Client: Which surface of the target does this nanobody cover?

Consultant: A largely hydrophobic patch of helices, strands and an adjoining loop on a DUF3303 domain-containing protein from Rhodospirillaceae. All structures and outcomes here are computed predictions, untested by experiment.

Client: Here are the sequences, numbered sequentially along each chain, without an antibody scheme.

Target: MKNFICVHEFKSESLQEKYFEAIRYFEDRSVSSIKDGKAHFLMNFNNGTESMKMFCWWEAVDADAIIEKLGEMNVFFETECIEMNNVFDTRTDQS

Starting nanobody: QVQLQESGGGLVQAGDSLRLSCAASGRTSSILIVGWFRQAPGKEREFVAGILVSFGLTHYADFVKGRFTISRDNVKNTVYLQMNSLKPEDTAVYYCAALTPFASSLSLENYDYWGQGTQVTVSS

Modelled complex:
Amino acid sequence: MKNFICVHEFKSESLQEKYFEAIRYFEDRSVSSIKDGKAHFLMNFNNGTESMKMFCWWEAVDADAIIEKLGEMNVFFETECIEMNNVFDTRTDQS
Amino acid sequence: QVQLQESGGGLVQAGDSLRLSCAASGRTSSILIVGWFRQAPGKEREFVAGILVSFGLTHYADFVKGRFTISRDNVKNTVYLQMNSLKPEDTAVYYCAALTPFASSLSLENYDYWGQGTQVTVSS
Repeated sequence: MKNFICVHEFKSESLQEKYFEAIRYFEDRSVSSIKDGKAHFLMNFNNGTESMKMFCWWEAVDADAIIEKLGEMNVFFETECIEMNNVFDTRTDQS
Repeated sequence: QVQLQESGGGLVQAGDSLRLSCAASGRTSSILIVGWFRQAPGKEREFVAGILVSFGLTHYADFVKGRFTISRDNVKNTVYLQMNSLKPEDTAVYYCAALTPFASSLSLENYDYWGQGTQVTVSS
């Protein structure tokens, strides 16, 4: 499994609004247990409707596995995934 | 279009478990959200649980209180509702429903496609 940073760019303001309308119901999230060894979603960073871009952290075998896992989310935005081999996290260096 | 078929209902005792299945066929790649609803006799249909199929993110009605779990098998195009610690007040017809990203509304109450329902009866 490799680390990826993915940039999602909404295709339009109307699709952005529909996306956030749909996702707001899942704010108290529990992830359903599905065995999928190819792509694992870890984090999303967004500014709601104030930005046409979102950033995600994935672990995956390759970028195509991420695009496949996104499924119908690909209706809302275009996605570019960039493999990131090195991580520096100051939180893990303390205590 | 999308066709949905529920299965797994039946008659059980209070405290028992059941697992409902919702099998999807047709244009299943268009499904964004699958939800479970229930309707008891003389009552309005109410939301039980939903799953955002791509990420597996879930949402539950408050009355579930951790007793029910929604999950998905991507290979089989099947969504499950595991119901534990069943109570007589859980007696209802259970429906699965599917919402597409192109629906007129993306509310949890207005899904595009509905199954025919499966009866769950919990005796005391």

Do leucine in place of the binder's Phe55, alanine in place of Ser107 and isoleucine in place of Leu108 compromise recognition?

Consultant: No, predicted recognition is about the same, so the start remains the working design. In CDR2, Leu55 trades the target's Trp58, Leu70 and Met73 for its Phe41. In CDR3, positions 107 and 108 let go of target Tyr25, which binder Leu106 picks up. The new contacts may offset the losses, which include binder Thr58's hydrogen bonds to target Ser30.

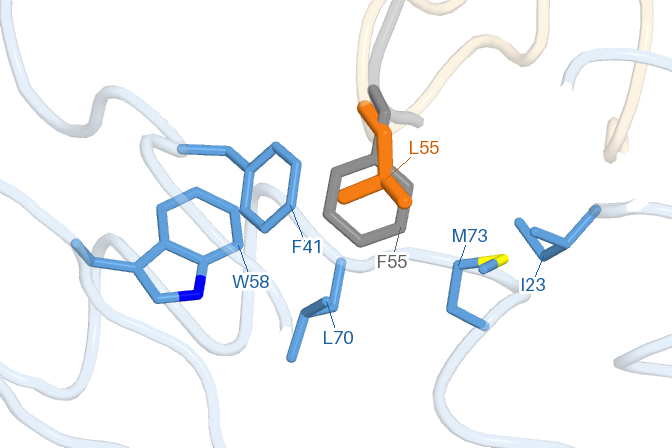
Leucine (orange) in place of Phe55 (gray), with target Ile23, Phe41, Trp58, Leu70 and Met73 in blue. In every panel, a dashed line is a polar contact in that particular model; the discussion ignores those that don't recur across predictions.

Client: Would glutamate in place of Leu52 make the nanobody bind any differently?

Consultant: Yes, it is predicted to bind more strongly, and this becomes the working design. Either side chain at this CDR2 position rests against target Phe26 and Met73. The benefit may arise nearby: binder Leu32, Phe55 and Leu108 gain contact with target Met73, Cys56 and Phe26 respectively, although binder Thr58 loses a backbone hydrogen bond.

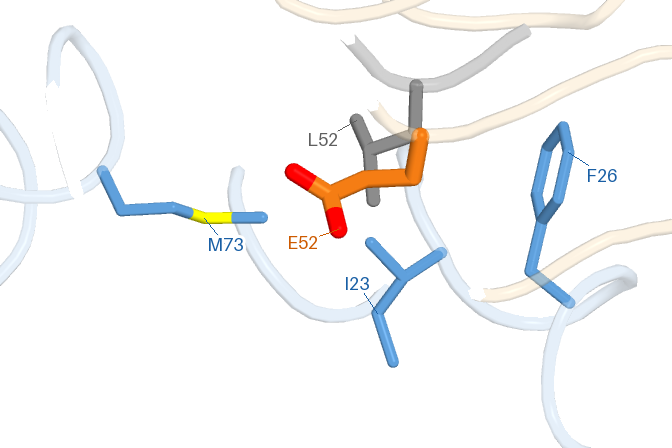
Glutamate in place of Leu52, with target Ile23, Phe26 and Met73.

Client: Tell me whether tryptophan in place of Leu57 hurts or helps.

Consultant: It hurts predicted binding. Leu57 in CDR2 lies against target Phe26, and the larger ring also reaches the target's Ile23 and Phe41. Those added contacts don't explain the decline.

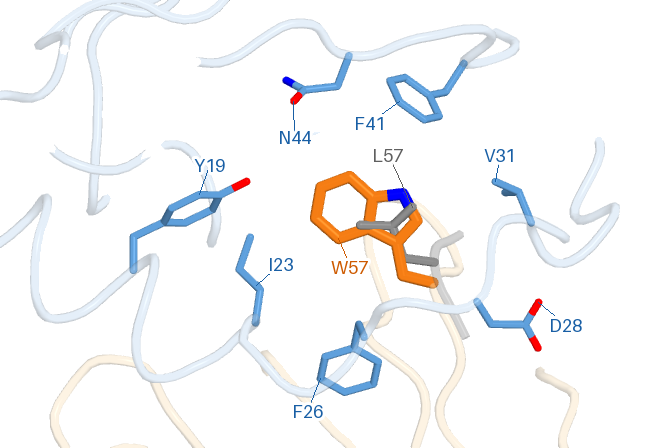
Tryptophan in place of Leu57, with target residues including Ile23, Phe26 and Phe41.

Client: Any binding penalty from leucine in place of Ile33?

Consultant: Yes, a predicted penalty. Both isomers meet target Phe26 from CDR1. Isoleucine's branching may fit that ring better, but the contacts show no difference.

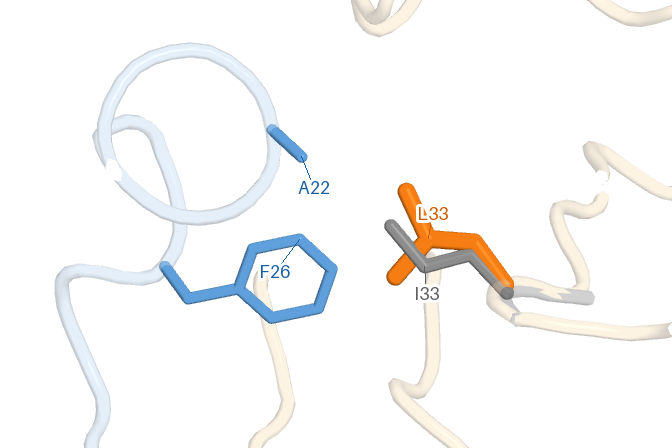
Leucine in place of Ile33, with target Ala22 and Phe26.

Client: Does asparagine in place of Leu32 compromise recognition?

Consultant: Yes, severely, in the prediction. Leu32 in CDR1 nestles against target Glu72, Met73 and Phe76, whereas this candidate cannot be placed reliably on the target. A polar amide probably suits the methionine and phenylalanine poorly.

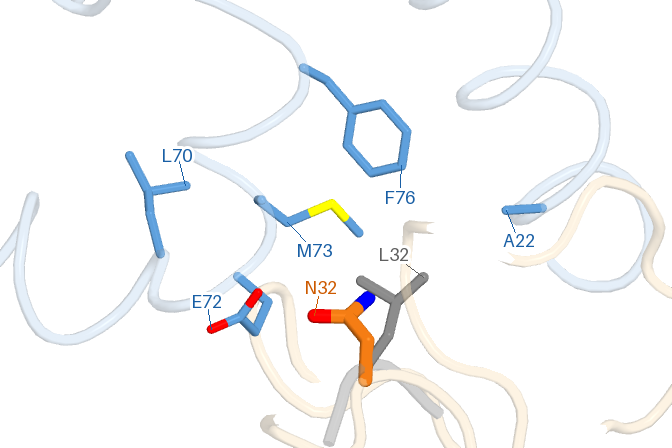
Asparagine in place of Leu32, with target residues including Glu72, Met73 and Phe76.

Client: Would binding differ with glutamate in place of Ser29, threonine in place of Ser105 and serine in place of Leu106?

Consultant: Yes, it is expected to be far weaker, with no dependable bound structure. In the working design, CDR1's Ser29 grazes target Glu72; in CDR3, Ser105 hydrogen-bonds to target Glu21 and Leu106 sits against target Lys18, Ala22 and Phe76. Charge repulsion, a disturbed hydrogen bond or lost hydrophobic contact could each contribute.

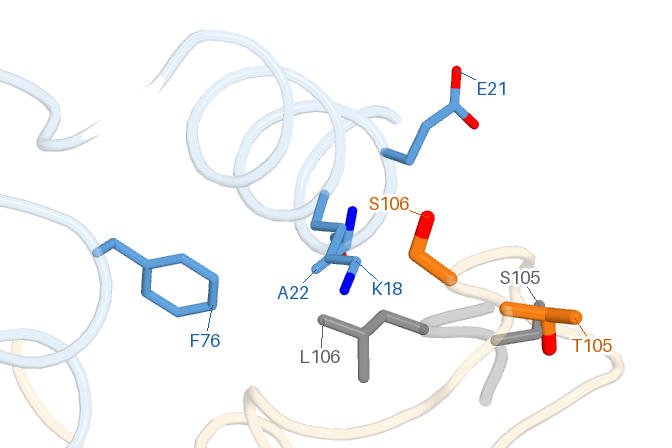
Serine in place of Leu106 and threonine in place of Ser105, with target Lys18, Glu21, Ala22 and Phe76.

Client: Does aspartate in place of Glu52 hurt or help?

Consultant: It hurts modelled binding. The shorter side chain keeps target Met73 but loses target Phe26. Since the charge is unchanged, reach probably matters. Gains elsewhere, including a hydrogen bond from binder Asn74 to target Asp36, apparently don't compensate.

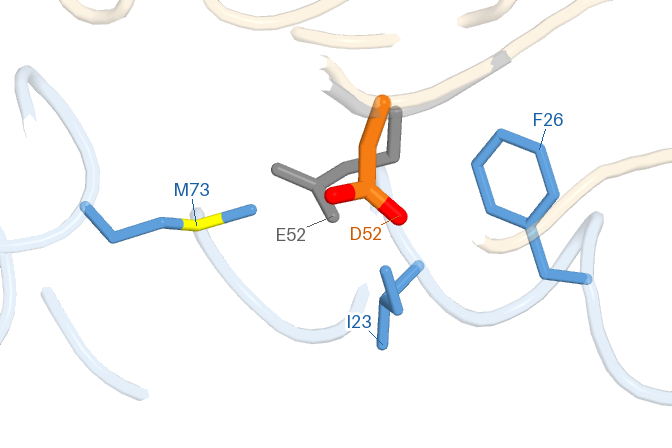
Aspartate in place of Glu52, with target Ile23, Phe26 and Met73.

Client: Any penalty from glutamine in place of Leu32, lysine in place of Ile33 and proline in place of Phe55?

Consultant: Yes, a large predicted one, and the binder's placement becomes uncertain. Phe55 ordinarily fills a pocket lined by target Tyr19, Phe41, Cys56, Trp58, Leu70 and Met73. This candidate removes that ring and puts polar groups where CDR1 meets target Phe76 and Phe26, so no single mutation can take the blame.

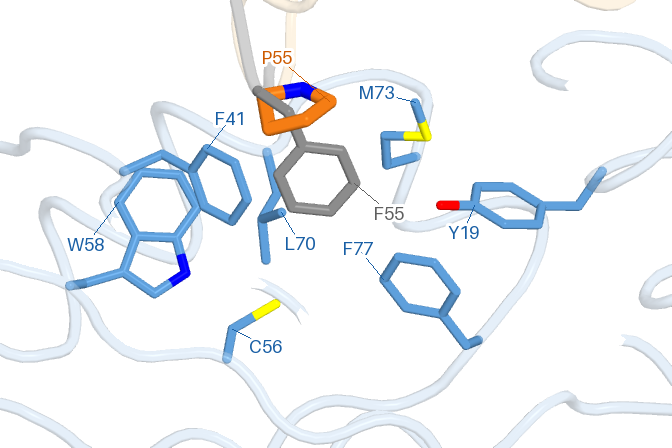
Proline in place of Phe55, overlaid on the working design's pose, with target residues including Phe41, Trp58 and Leu70.

Client: Does serine in place of Phe55 compromise recognition?

Consultant: Yes, predicted recognition falls sharply, and no convincing complex emerges. A small hydroxyl side chain presumably leaves the greasy pocket around target Trp58 unfilled.

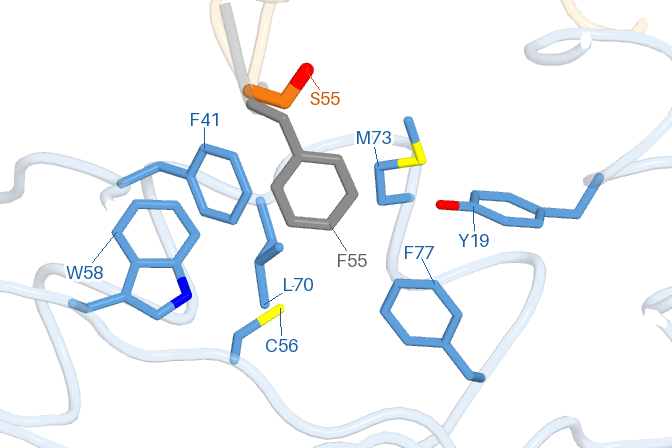
Serine in place of Phe55, overlaid on the working design's pose, with target residues including Phe41, Trp58 and Met73.

Client: Would histidine in place of Ile31, isoleucine in place of Leu57 and phenylalanine in place of His59 change binding?

Consultant: Yes, computed binding is much weaker, with no trustworthy arrangement. Beforehand, binder Ile31 only brushes target Glu72, and binder Leu57 meets target Phe26. His59 in CDR2 lies against target Tyr25 and Phe26 and hydrogen-bonds to that tyrosine's backbone. Phenylalanine cannot make this bond, which is one possible cause.

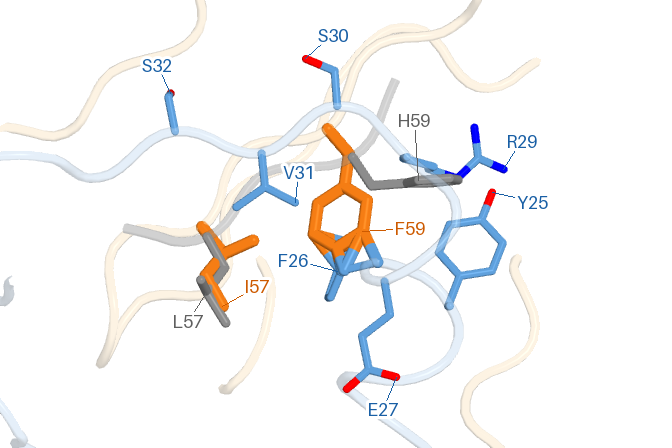
Phenylalanine in place of His59 and isoleucine in place of Leu57, with target residues including Tyr25 and Phe26.

Client: Say whether valine in place of Ala103 hurts or helps.

Consultant: It hurts, by prediction. This CDR3 position hydrogen-bonds to target Lys18 through its backbone with either residue, so the contacts leave the loss unexplained.

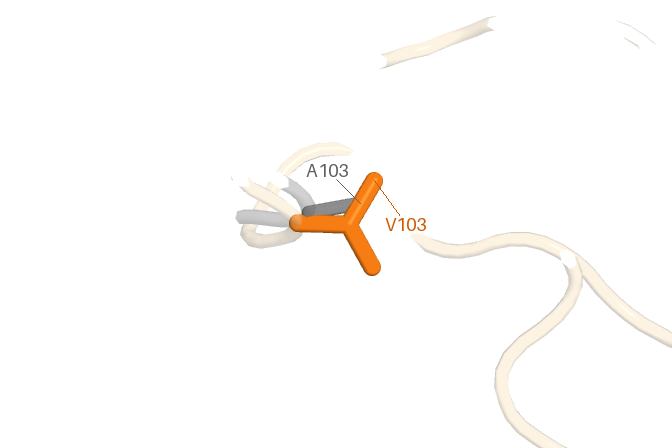
Valine in place of Ala103, with no target residue near enough to draw.

Client: Any penalty from tyrosine in place of Ile33, lysine in place of Glu52 and phenylalanine in place of Leu108?

Consultant: Yes, a heavy predicted penalty, leaving the binding geometry unresolved. All three original residues touch target Phe26, with Glu52 also meeting target Met73 and Leu108 target Tyr25. Larger rings might crowd this area, or the charge reversal might be unfavorable; the effects cannot be separated.

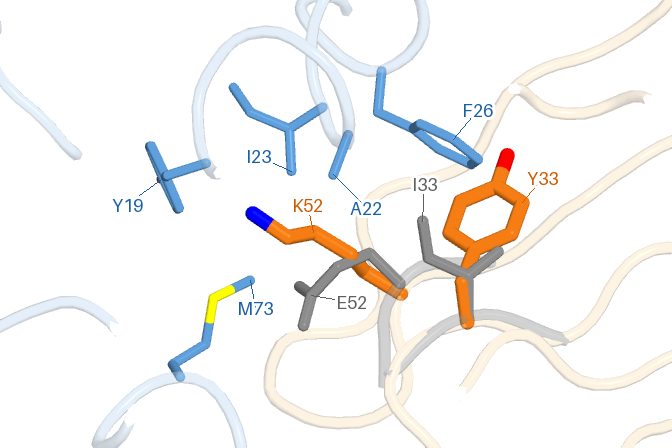
Lysine in place of Glu52 and tyrosine in place of Ile33, overlaid on the working design's pose, with target residues including Phe26 and Met73.

Client: Do serine in place of Leu32, valine in place of Phe55 and isoleucine in place of Leu108 compromise recognition?

Consultant: Yes, modelled recognition is far poorer, and no clear fit appears. Smaller residues at 32 and 55 probably give up contact around target Phe76 and Trp58, while different branching at 108 may disturb the fit against target Tyr25 and Phe26.

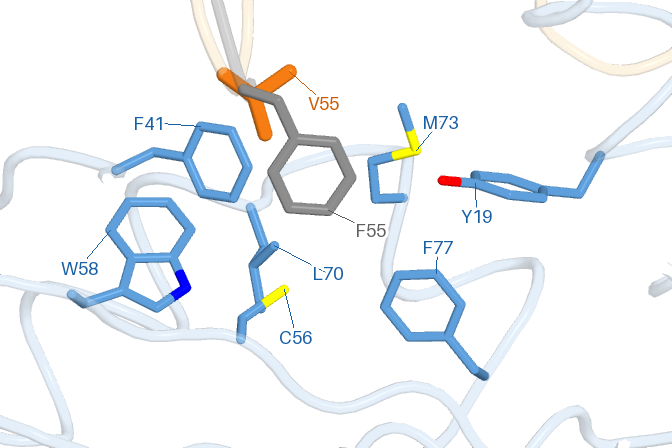
Valine in place of Phe55, overlaid on the working design's pose, with target residues including Phe41, Trp58 and Leu70.

Client: Would the nanobody bind any differently with tyrosine in place of Pro101?

Consultant: Yes, far more weakly in the prediction, without a settled position. Pro101 in CDR3 tucks against target Glu72, Val75 and Phe76, and its backbone hydrogen-bonds to target Lys18. Tyrosine may be too bulky, or the loop may need proline's rigidity.

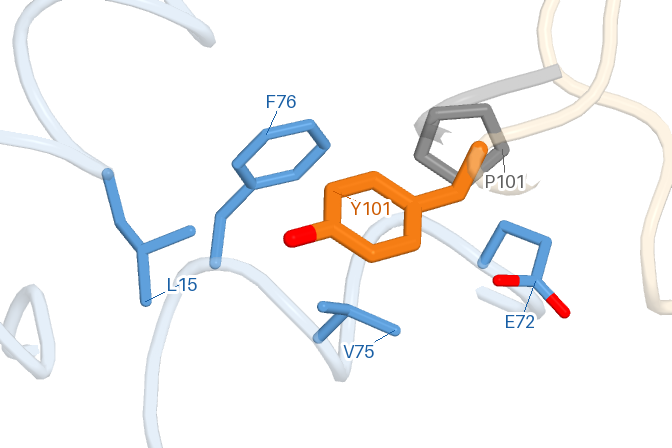
Tyrosine in place of Pro101, with target Leu15, Glu72, Val75 and Phe76.

Client: Does valine in place of Ile51 hurt or help?

Consultant: Neither; predicted binding is about the same, and the working design keeps isoleucine. Both residues merely skim target Phe26 from CDR2, so the missing carbon probably contributes little.

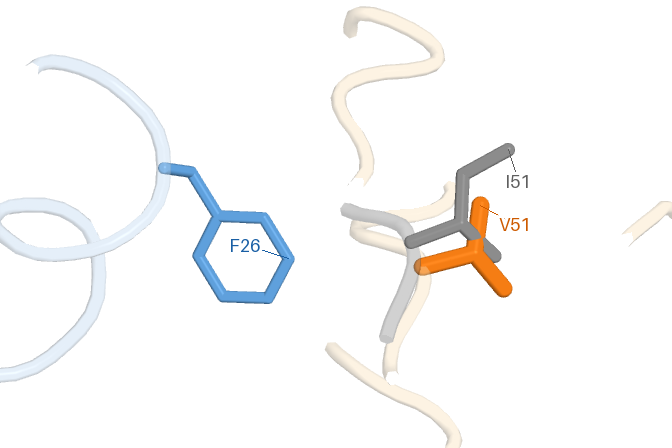
Valine in place of Ile51, with target Phe26.

Client: Any penalty from glycine in place of the binder's Ser30, threonine in place of Leu32 and threonine in place of Val53?

Consultant: Yes, a steep one is predicted, and the complex is too uncertain to read. Binder Ser30 and Val53 make only glancing contact with target Glu72 and Lys69 respectively. Losing Leu32 against target Met73 and Phe76 is the likeliest cause, given the asparagine result, but this candidate doesn't isolate it.

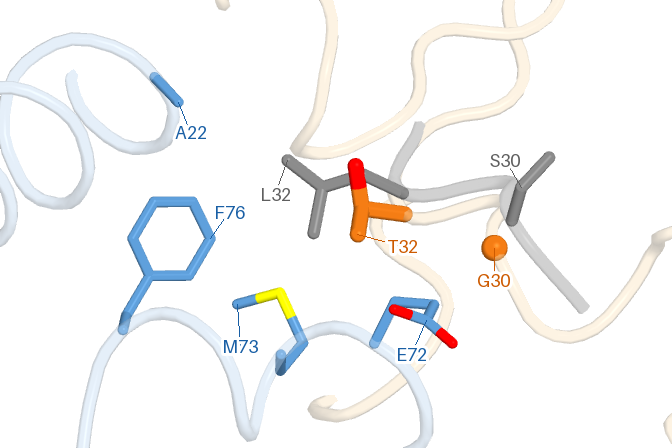
Threonine in place of Leu32 and glycine in place of Ser30, with target Ala22, Glu72, Met73 and Phe76.

Client: Does arginine in place of Leu57 compromise recognition?

Consultant: Yes, predicted recognition suffers greatly. Leucine leans on target Phe26, while the arginine candidate has no reliable placement. A positive charge may be unwelcome beside that ring and near target Arg29.

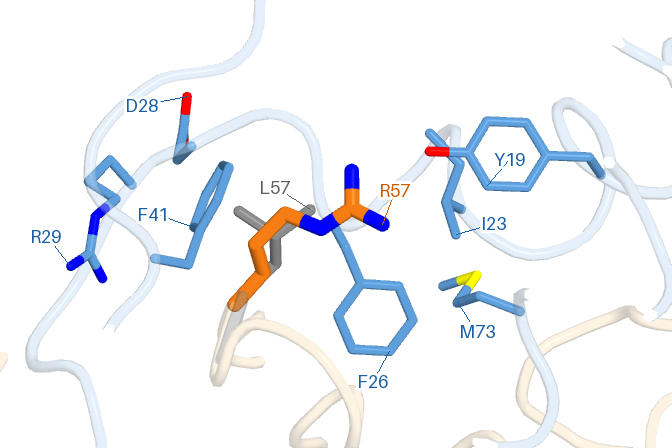
Arginine in place of Leu57, overlaid on the working design's pose, with target residues including Phe26, Arg29 and Phe41.

Client: Would leucine in place of Glu52, tryptophan in place of Leu57 and glutamate in place of Asp112 change binding?

Consultant: Yes, predicted binding is stronger, and all three enter the working design. The restored Leu52 keeps target Phe26 and Met73. Trp57 spreads across target Ile23, Phe26, Arg29 and Phe41 and hydrogen-bonds to target Ser32. Position 112 in CDR3 makes no lasting contact either way, and some contacts elsewhere go, including binder Phe55's with target Cys56.

Tryptophan alone is unfavorable alongside Glu52, where it lacks the target Arg29 and Ser32 contacts. Its value may therefore depend on position 52, though no single mutation can be credited.

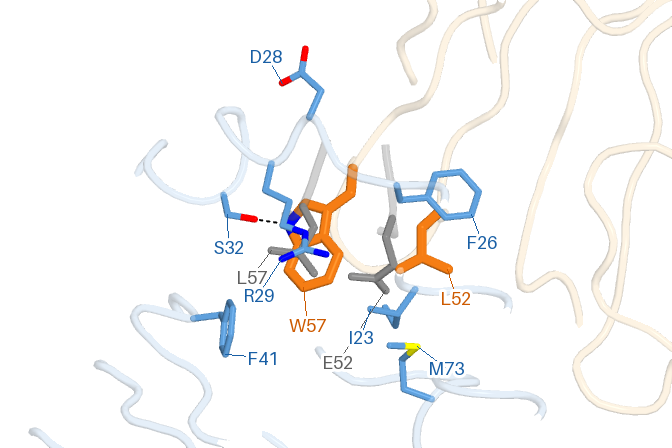
Tryptophan in place of Leu57 and leucine in place of Glu52, with target residues including Phe26, Arg29, Ser32 and Met73.

Client: Say whether proline in place of Thr58 hurts or helps.

Consultant: It helps predicted binding and joins the working design. At this stage, Thr58 in CDR2 makes backbone hydrogen bonds with target Asp28 and Glu27. Proline exchanges them for side-chain contact with target Asp28 and Val31, while binder Trp57 gains a hydrogen bond to target Arg29's backbone. The rigid ring may steady the loop in a shape that suits its neighbor.

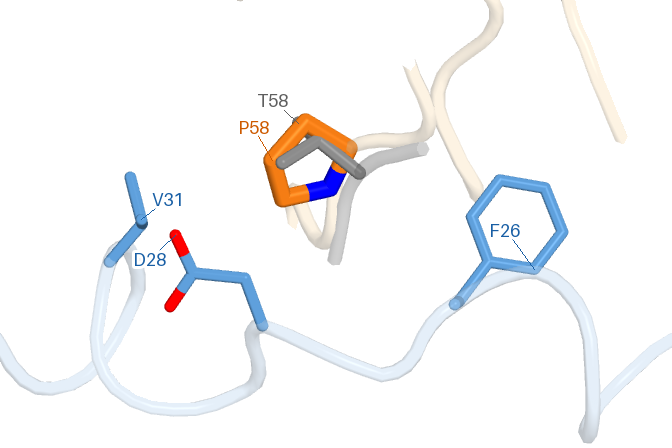
Proline in place of Thr58, with target Phe26, Asp28 and Val31.

Client: Which design comes out best overall?

Consultant: The one that differs from the start by tryptophan in place of Leu57, proline in place of Thr58 and glutamate in place of Asp112. It is predicted to bind far better than the start, with moderate confidence in its modelled interface.

Final nanobody: QVQLQESGGGLVQAGDSLRLSCAASGRTSSILIVGWFRQAPGKEREFVAGILVSFGWPHYADFVKGRFTISRDNVKNTVYLQMNSLKPEDTAVYYCAALTPFASSLSLENYEYWGQGTQVTVSS

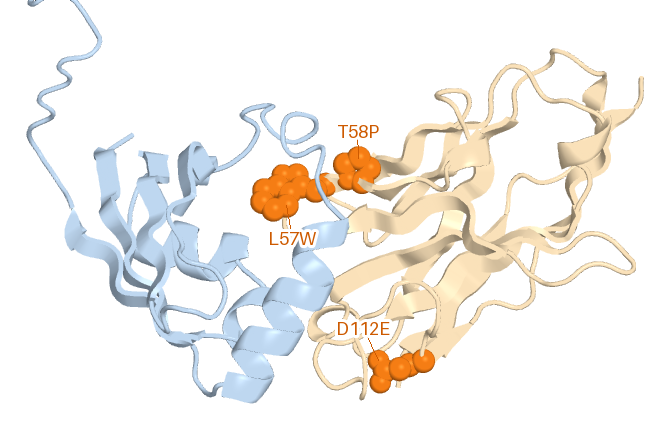
The whole final complex, with the target pale blue, the binder pale orange and side chains that differ from the start as orange spheres.

Client: So what does this target want from a binder?

Consultant: The predictions favor hydrophobic contact from all three loops. In CDR1, that means Leu32 against target Phe76 and Ile33 against target Phe26. In CDR3, it means compact Pro101 beside target Val75 and Phe76, with leucines kept at 106 and 108, although those two are never changed alone.

In CDR2, they favor a large hydrophobe at 55 for the pocket around target Phe41 and Trp58: phenylalanine, with leucine tolerated in one combination. Position 52 does best with leucine or glutamate, which reach both target Phe26 and Met73. Trp57 is favored in the company of Leu52 and Glu112, with Pro58 against the target's loop and His59 keeping its bond to target Tyr25.

They argue against polar residues at binder position 32, small ones at 55, aspartate at 52, arginine at 57 and tyrosine at 101. Even conservative mutations at 33 and 103 carry a predicted cost, and extra contacts alone don't guarantee a better design.